Engineer: The target is a polymerase beta nucleotidyltransferase domain-containing protein from Cyanophyceae: MQSYILGARAREKVQLAQLKQRQNQGLEIAKQAAKLLRQEFGATRVILFGSMLKPHIHKNSDIDLAVWNLPKSDYFQAVGKLQGLSEFEIDLIEPDKAPAYIIEAIAQGIEI

The starting design is a 79-residue minibinder: MILRLFKRTAELIDDEGEVHVMPVQEGINIVSFLMRKYGGRNPEWRKDIRELVNRVRSLSDGEAIEIDIDELEELLRRQ

Co-folded model of the target and the binder:
Amino acid sequence: MQSYILGARAREKVQLAQLKQRQNQGLEIAKQAAKLLRQEFGATRVILFGSMLKPHIHKNSDIDLAVWNLPKSDYFQAVGKLQGLSEFEIDLIEPDKAPAYIIEAIAQGIEI
Amino acid sequence: MILRLFKRTAELIDDEGEVHVMPVQEGINIVSFLMRKYGGRNPEWRKDIRELVNRVRSLSDGEAIEIDIDELEELLRRQ
């Protein structure tokens, strides 16, 4: 009983470390996405918000980005290109169309 | 807005008729995004994307799969 419990805690610790490493990778991908949005699409401001900023992520956590001054005609091109950066799912939010609870979440985000 | 998927390229035709060319995978990513966002959280949408990829790979030169993005989005939202 005791050694089985210690084995389970060791596996949990490894899993948490792996999720932390994945979170750091997601933060780096988010920075690459913001740079691409500014350089290739002329965006002026990008905010990372949502699950990537929580203390603990899930293995399926998305990268949530809010973008300003992305031309409407470029939205789907940007989506297509951003999703090609990594295996992370990226949600691209236009703040002027977002519901209030999303705007509040964006306000708790970090500009990148 | 109309998306055309060819074997190796995609064309996104905007509301003003301007054509934006991209690698076909970027076009597929647009469809995948819509299905993920509006088609539910069920992993079954990944099966639909795999079938789309297979159809694209089976295209002859010059042949395309044409998708009305606005109609697709509206259809998926109703589900």

Where do they meet?

Analyst: The target offers a helical face running from Ser73 to Gly84, a strand from Ile90 to Leu92, and nearby loop residues, including the acidic Asp62 and Glu89. Every structure here, like every gain, loss or tie, is computed rather than measured.

Engineer: The first trial is L12T. Binder Leu12, on a strand, grazes target Phe76 and Gln77. Does the change improve binding?

Analyst: No, predicted binding is worse. Thr12 keeps only a faint contact with target Gln77. A shorter, more polar side chain probably covers the neighboring aromatic ring less well.

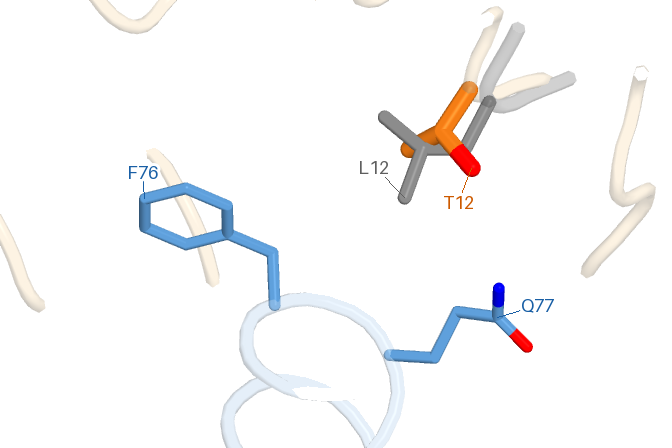
L12T beside target Phe76 and Gln77, with the old side chain gray, the new one orange and target residues blue. The close-ups each come from a single predicted structure, whose polar contacts are dashed; some don't hold up in repeat predictions, and the text doesn't count them.

Engineer: In N29T+K37F+W45N, binder Asn29 hydrogen-bonds to the target's Gly80 backbone and rests against Gln83. Lys37 skims target Tyr75 and Ile93, and Trp45 skims target Glu89. Harmful or helpful?

Analyst: Very harmful, by prediction. No reliable binding arrangement emerges. Losing the backbone hydrogen bond may matter, but the three changes cannot be separated.

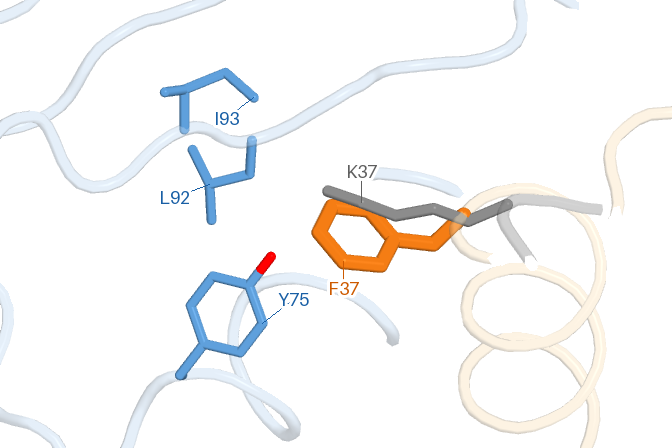
K37F overlaid on the parent's pose, near target Tyr75, Leu92 and Ile93.

Engineer: Phe33, on the binder's first helix, lies against target Val79. Is F33Y likely to make the binder stickier?

Analyst: Yes, it is predicted to be stickier, and this becomes the parent sequence. Tyr33 keeps that packing and adds hydrogen bonds to the target's Tyr75 and Leu92 backbone. The added hydroxyl seems to find polar partners without sacrificing the ring's fit.

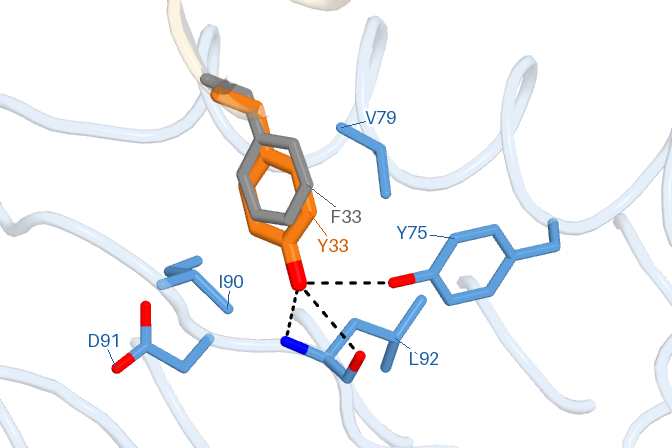
F33Y among target Tyr75, Val79 and Leu92.

Engineer: Binder Met1 sits against target Lys72, Ser73 and Phe76, Asp14 just reaches target Ser73, and Ile69 leans on target Phe76. Does M1R+D14Y+I69M reduce affinity?

Analyst: Yes, predicted affinity falls sharply, and the binder's placement becomes uncertain. Disturbed hydrophobic packing around target Phe76 is plausible, though no single change can be blamed.

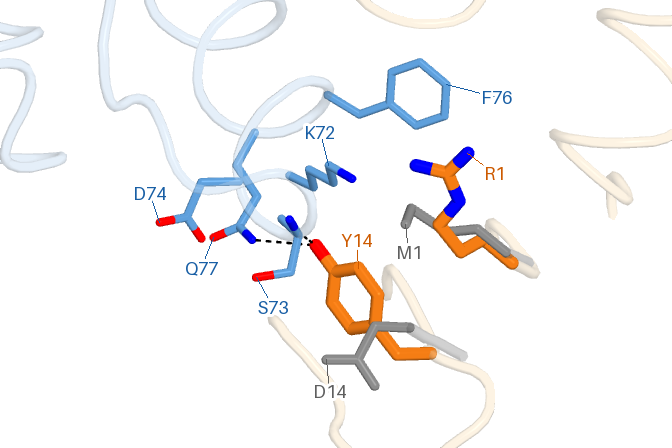
M1R and D14Y near target Lys72, Ser73 and Phe76.

Engineer: Binder His20 hydrogen-bonds to target Gln77, Glu26 forms a salt bridge with target Lys81, and Asn29 bonds to the target's Gly80 backbone. Does H20Y+E26D+N29Y improve binding?

Analyst: No, modelled binding is far worse, with no dependable complex. Three polar contacts are altered together. Aspartate may be too short, and tyrosine may be too bulky where the helices approach at target Gly80.

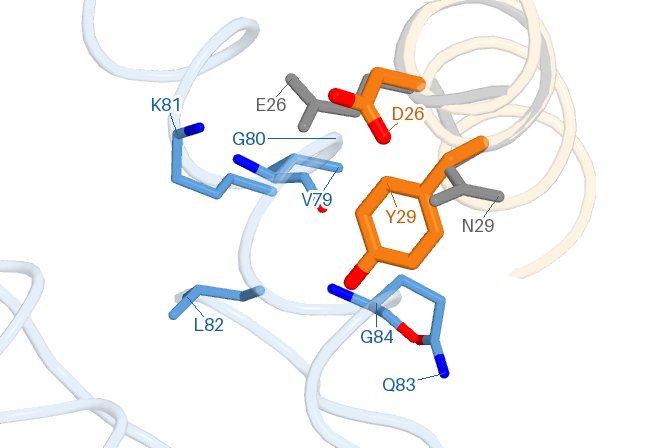
N29Y and E26D overlaid on the parent's pose, facing target Gly80, Lys81 and Gln83.

Engineer: In M22L+G39L+P43K+R46P, binder Met22, on a strand, brushes target Gln77. The other three are helical positions without lasting target contact. Harmful or helpful?

Analyst: Helpful, the prediction says, and all four join the parent sequence. Leu22 packs against target Gln77, while the other three still make no steady contact. Elsewhere, binder Leu12 settles onto target Phe76 and Gln77, and binder Arg41 hydrogen-bonds to the target's Asn60 backbone. Changing glycine and proline positions may reshape the loop carrying Arg41, but the credit belongs to the group.

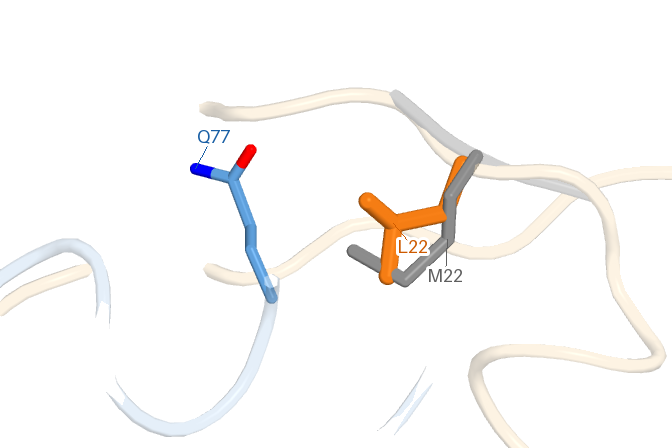
M22L beside target Gln77.

Engineer: Binder Glu26 contacts target Gly80 and Lys81, Ile30 presses on target Phe76, and binder Glu73 grazes that ring. Is E26M+I30F+E73R likely to make it stickier?

Analyst: No, it is expected to be much less sticky, and its position is unresolved. Methionine cannot keep the salt bridge, and phenylalanine might crowd target Phe76.

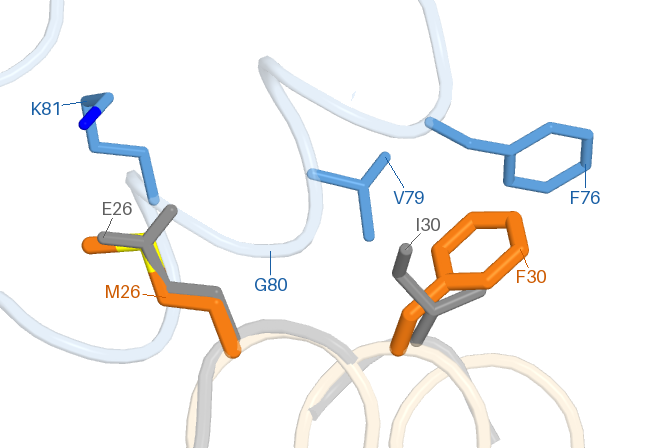
E26M and I30F overlaid on the parent's pose, near target Phe76, Gly80 and Lys81.

Engineer: Arg36, on the binder's first helix, forms salt bridges with target Asp62, Glu89 and Asp91, and hydrogen-bonds to the target's Ile90 backbone. Does R36N reduce affinity?

Analyst: Yes, computed affinity drops steeply, leaving no trustworthy pose. This lone change points to Arg36 as an anchor. Asparagine presumably lacks both the reach and the positive charge that this acidic cluster favors.

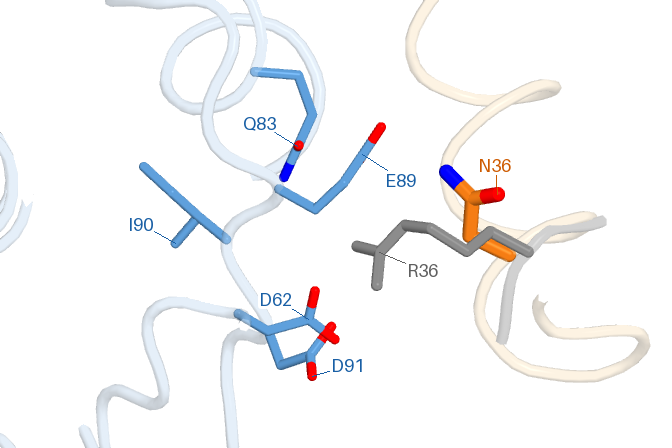
R36N overlaid on the parent's pose, by target Asp62, Glu89 and Asp91.

Engineer: Binder Ile30 and Leu34 both touch target Phe76, while Arg41 engages target Asn60 and Asp62. Does I30L+L34M+R41A improve binding?

Analyst: No, predicted binding is much worse, and the binder cannot be placed reliably. Even conservative hydrophobic swaps may spoil the fit around a ring, but losing the arginine's hydrogen bond and salt bridge could equally be responsible.

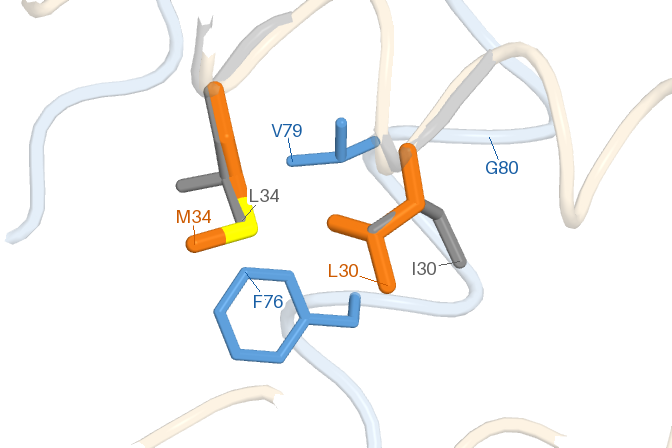
I30L and L34M overlaid on the parent's pose, around target Phe76 and Val79.

Engineer: N29T+Y33S+R36Y+E73Y replaces the binder's partners for target Gly80, Tyr75 and the acidic cluster, plus a marginal contact with target Phe76. Harmful or helpful?

Analyst: Severely harmful in the prediction, with no convincing complex. Much of the first helix's hydrogen bonding probably disappears along with the Arg36 charge, though each change's share is unknown.

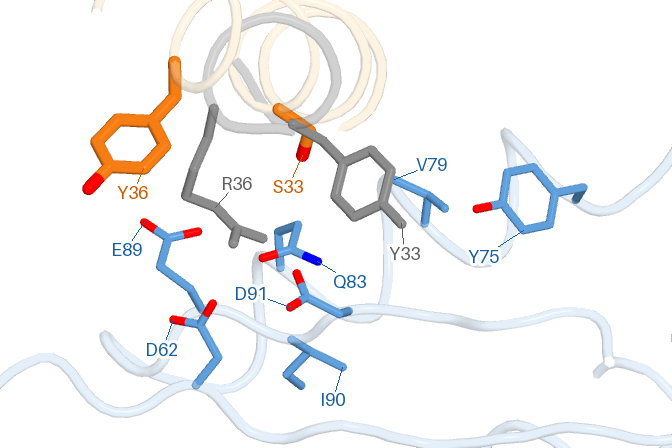
Y33S and R36Y overlaid on the parent's pose, near target Asp62, Tyr75, Glu89 and Asp91.

Engineer: In E18R+H20F+Q25R+S32A, only binder His20 has a steady partner, target Gln77. Is this likely to be stickier?

Analyst: No, predicted stickiness is about unchanged, so the parent sequence stays. Phe20 gives up the hydrogen bond and packs against target Ser73 and Gln77, while the other three remain unengaged. Binder Asp70 gains a salt bridge to target Lys72, and Arg41 loses its packing against target Asn60. These shifts may cancel.

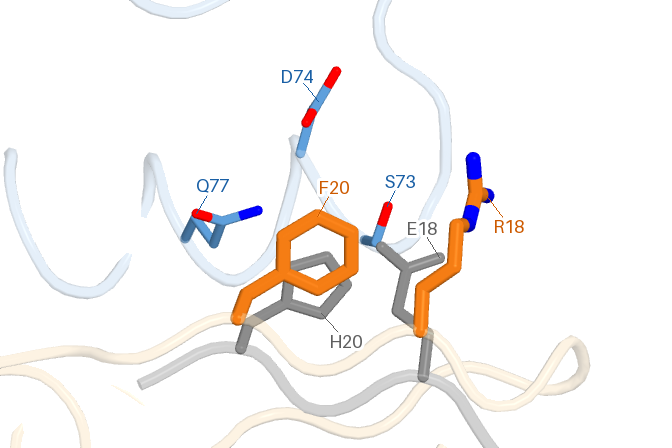
H20F and E18R near target Ser73, Asp74 and Gln77.

Engineer: Lys47, on the binder's second helix, has no persistent target contact. Does K47R reduce affinity?

Analyst: No, modelled affinity holds steady, and the change is not kept. Arg47 preserves the charge and likewise finds no partner, which probably explains the tie.

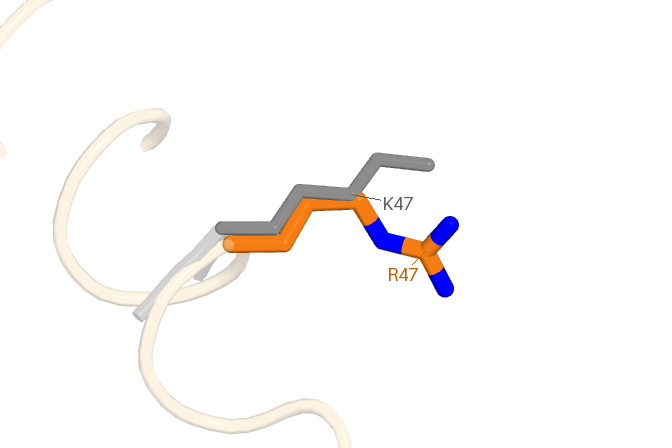
K47R, with no target residue close enough to draw.

Engineer: E26D+R36H+R41A+E73R alters the binder's salt-bridge partners for target Lys81 and the acidic cluster, plus Glu73 at the edge of target Phe76. Does it improve binding?

Analyst: No, computed binding is far worse. Asp26 touches target Gly80 but loses its salt bridge, His36 holds only target Glu89, and Ala41 disengages. The binder's His20 hydrogen bond and Leu34 packing also vanish. Binder Arg73 now rests on target Phe76, and Tyr33 and Lys37 pick up target Asp91, but that apparently cannot replace the lost network.

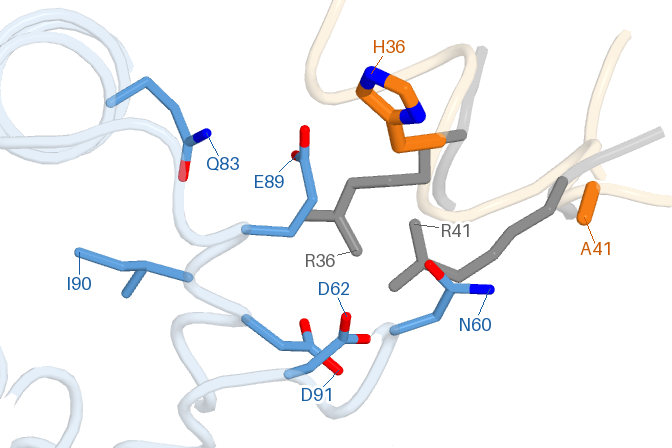
R36H and R41A near target Asn60, Asp62, Glu89 and Asp91.

Engineer: R36E changes only the binder arginine that bridges target Asp62, Glu89 and Asp91. Harmful or helpful?

Analyst: Predicted to be very harmful, with no credible placement. Glutamate probably repels those acids. Since neutral asparagine also fares badly, losing arginine may be damaging enough by itself.

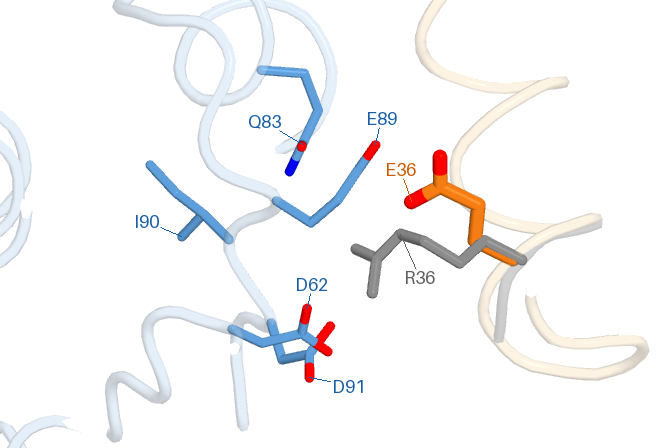
R36E overlaid on the parent's pose, facing target Asp62, Glu89 and Asp91.

Engineer: Binder Glu18, on a strand, and Asp70 and Leu72, on the third helix, lack stable target contacts. Is E18R+D70E+L72F likely to make it stickier?

Analyst: Yes, it is modelled as stickier, and all three enter the parent sequence. None of the new side chains steadily touches the target, so the contacts do not explain this gain.

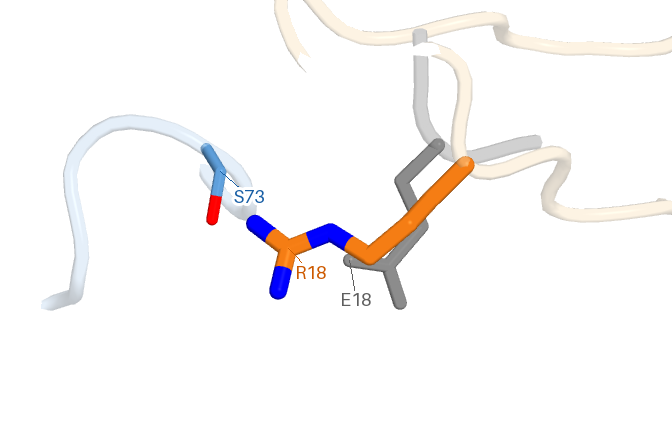
E18R with target Ser73.

Engineer: Asp48, on the binder's second helix, has no regular target partner. Does D48E reduce affinity?

Analyst: No, expected affinity is about the same, and the parent sequence stands. Glu48 also stays out of contact, so lengthening this acid probably matters little.

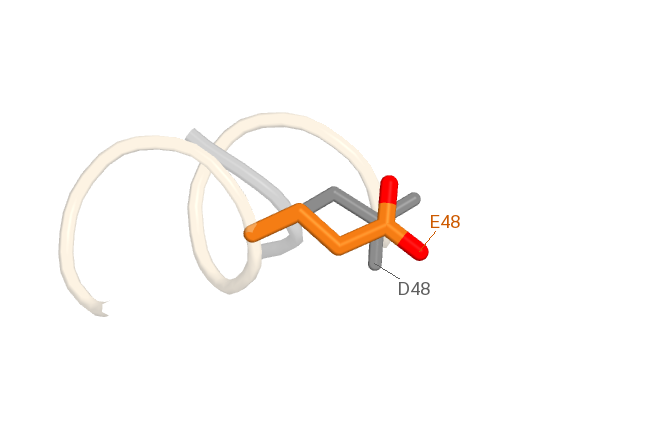
D48E, with no target residue near enough to show.

Engineer: Which design comes out best overall?

Analyst: The one carrying E18R+M22L+F33Y+G39L+P43K+R46P+D70E+L72F, predicted to bind far better than the start, with a confidently modelled interface: MILRLFKRTAELIDDEGRVHVLPVQEGINIVSYLMRKYLGRNKEWPKDIRELVNRVRSLSDGEAIEIDIEEFEELLRRQ

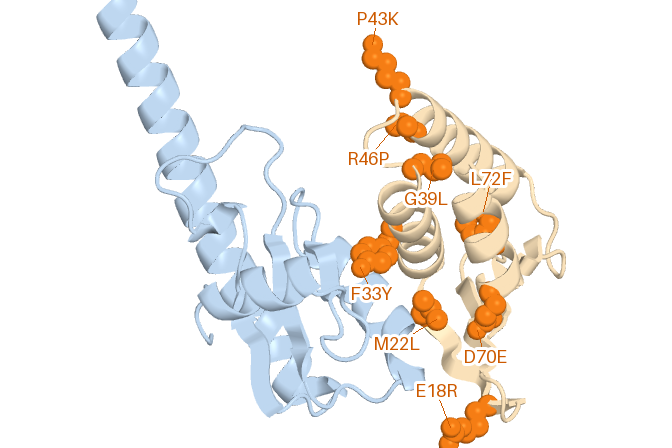
The whole final complex, with the target pale blue, the binder pale orange and side chains that differ from the start as orange spheres.

Engineer: What does this target want from a binder?

Analyst: The predictions favor arginine at binder position 36 for the acidic cluster, tyrosine at 33 for packing plus hydrogen bonds, and leucine at 12 against target Phe76 and Gln77. Single changes support each.

Contacts and grouped changes suggest keeping the binder's hydrophobic Met1, Ile30, Leu34 and Ile69 around target Phe76. They also favor Glu26 opposite target Lys81, Asn29 at the target's Gly80 backbone, and Arg41 by target Asn60 and Asp62. Binder position 20 appears to tolerate another ring, and conservative swaps at 47 and 48 do little.

The predictions argue against shortening or reversing the charge of Arg36, putting a small polar residue at 12, or replacing several established interface residues at once.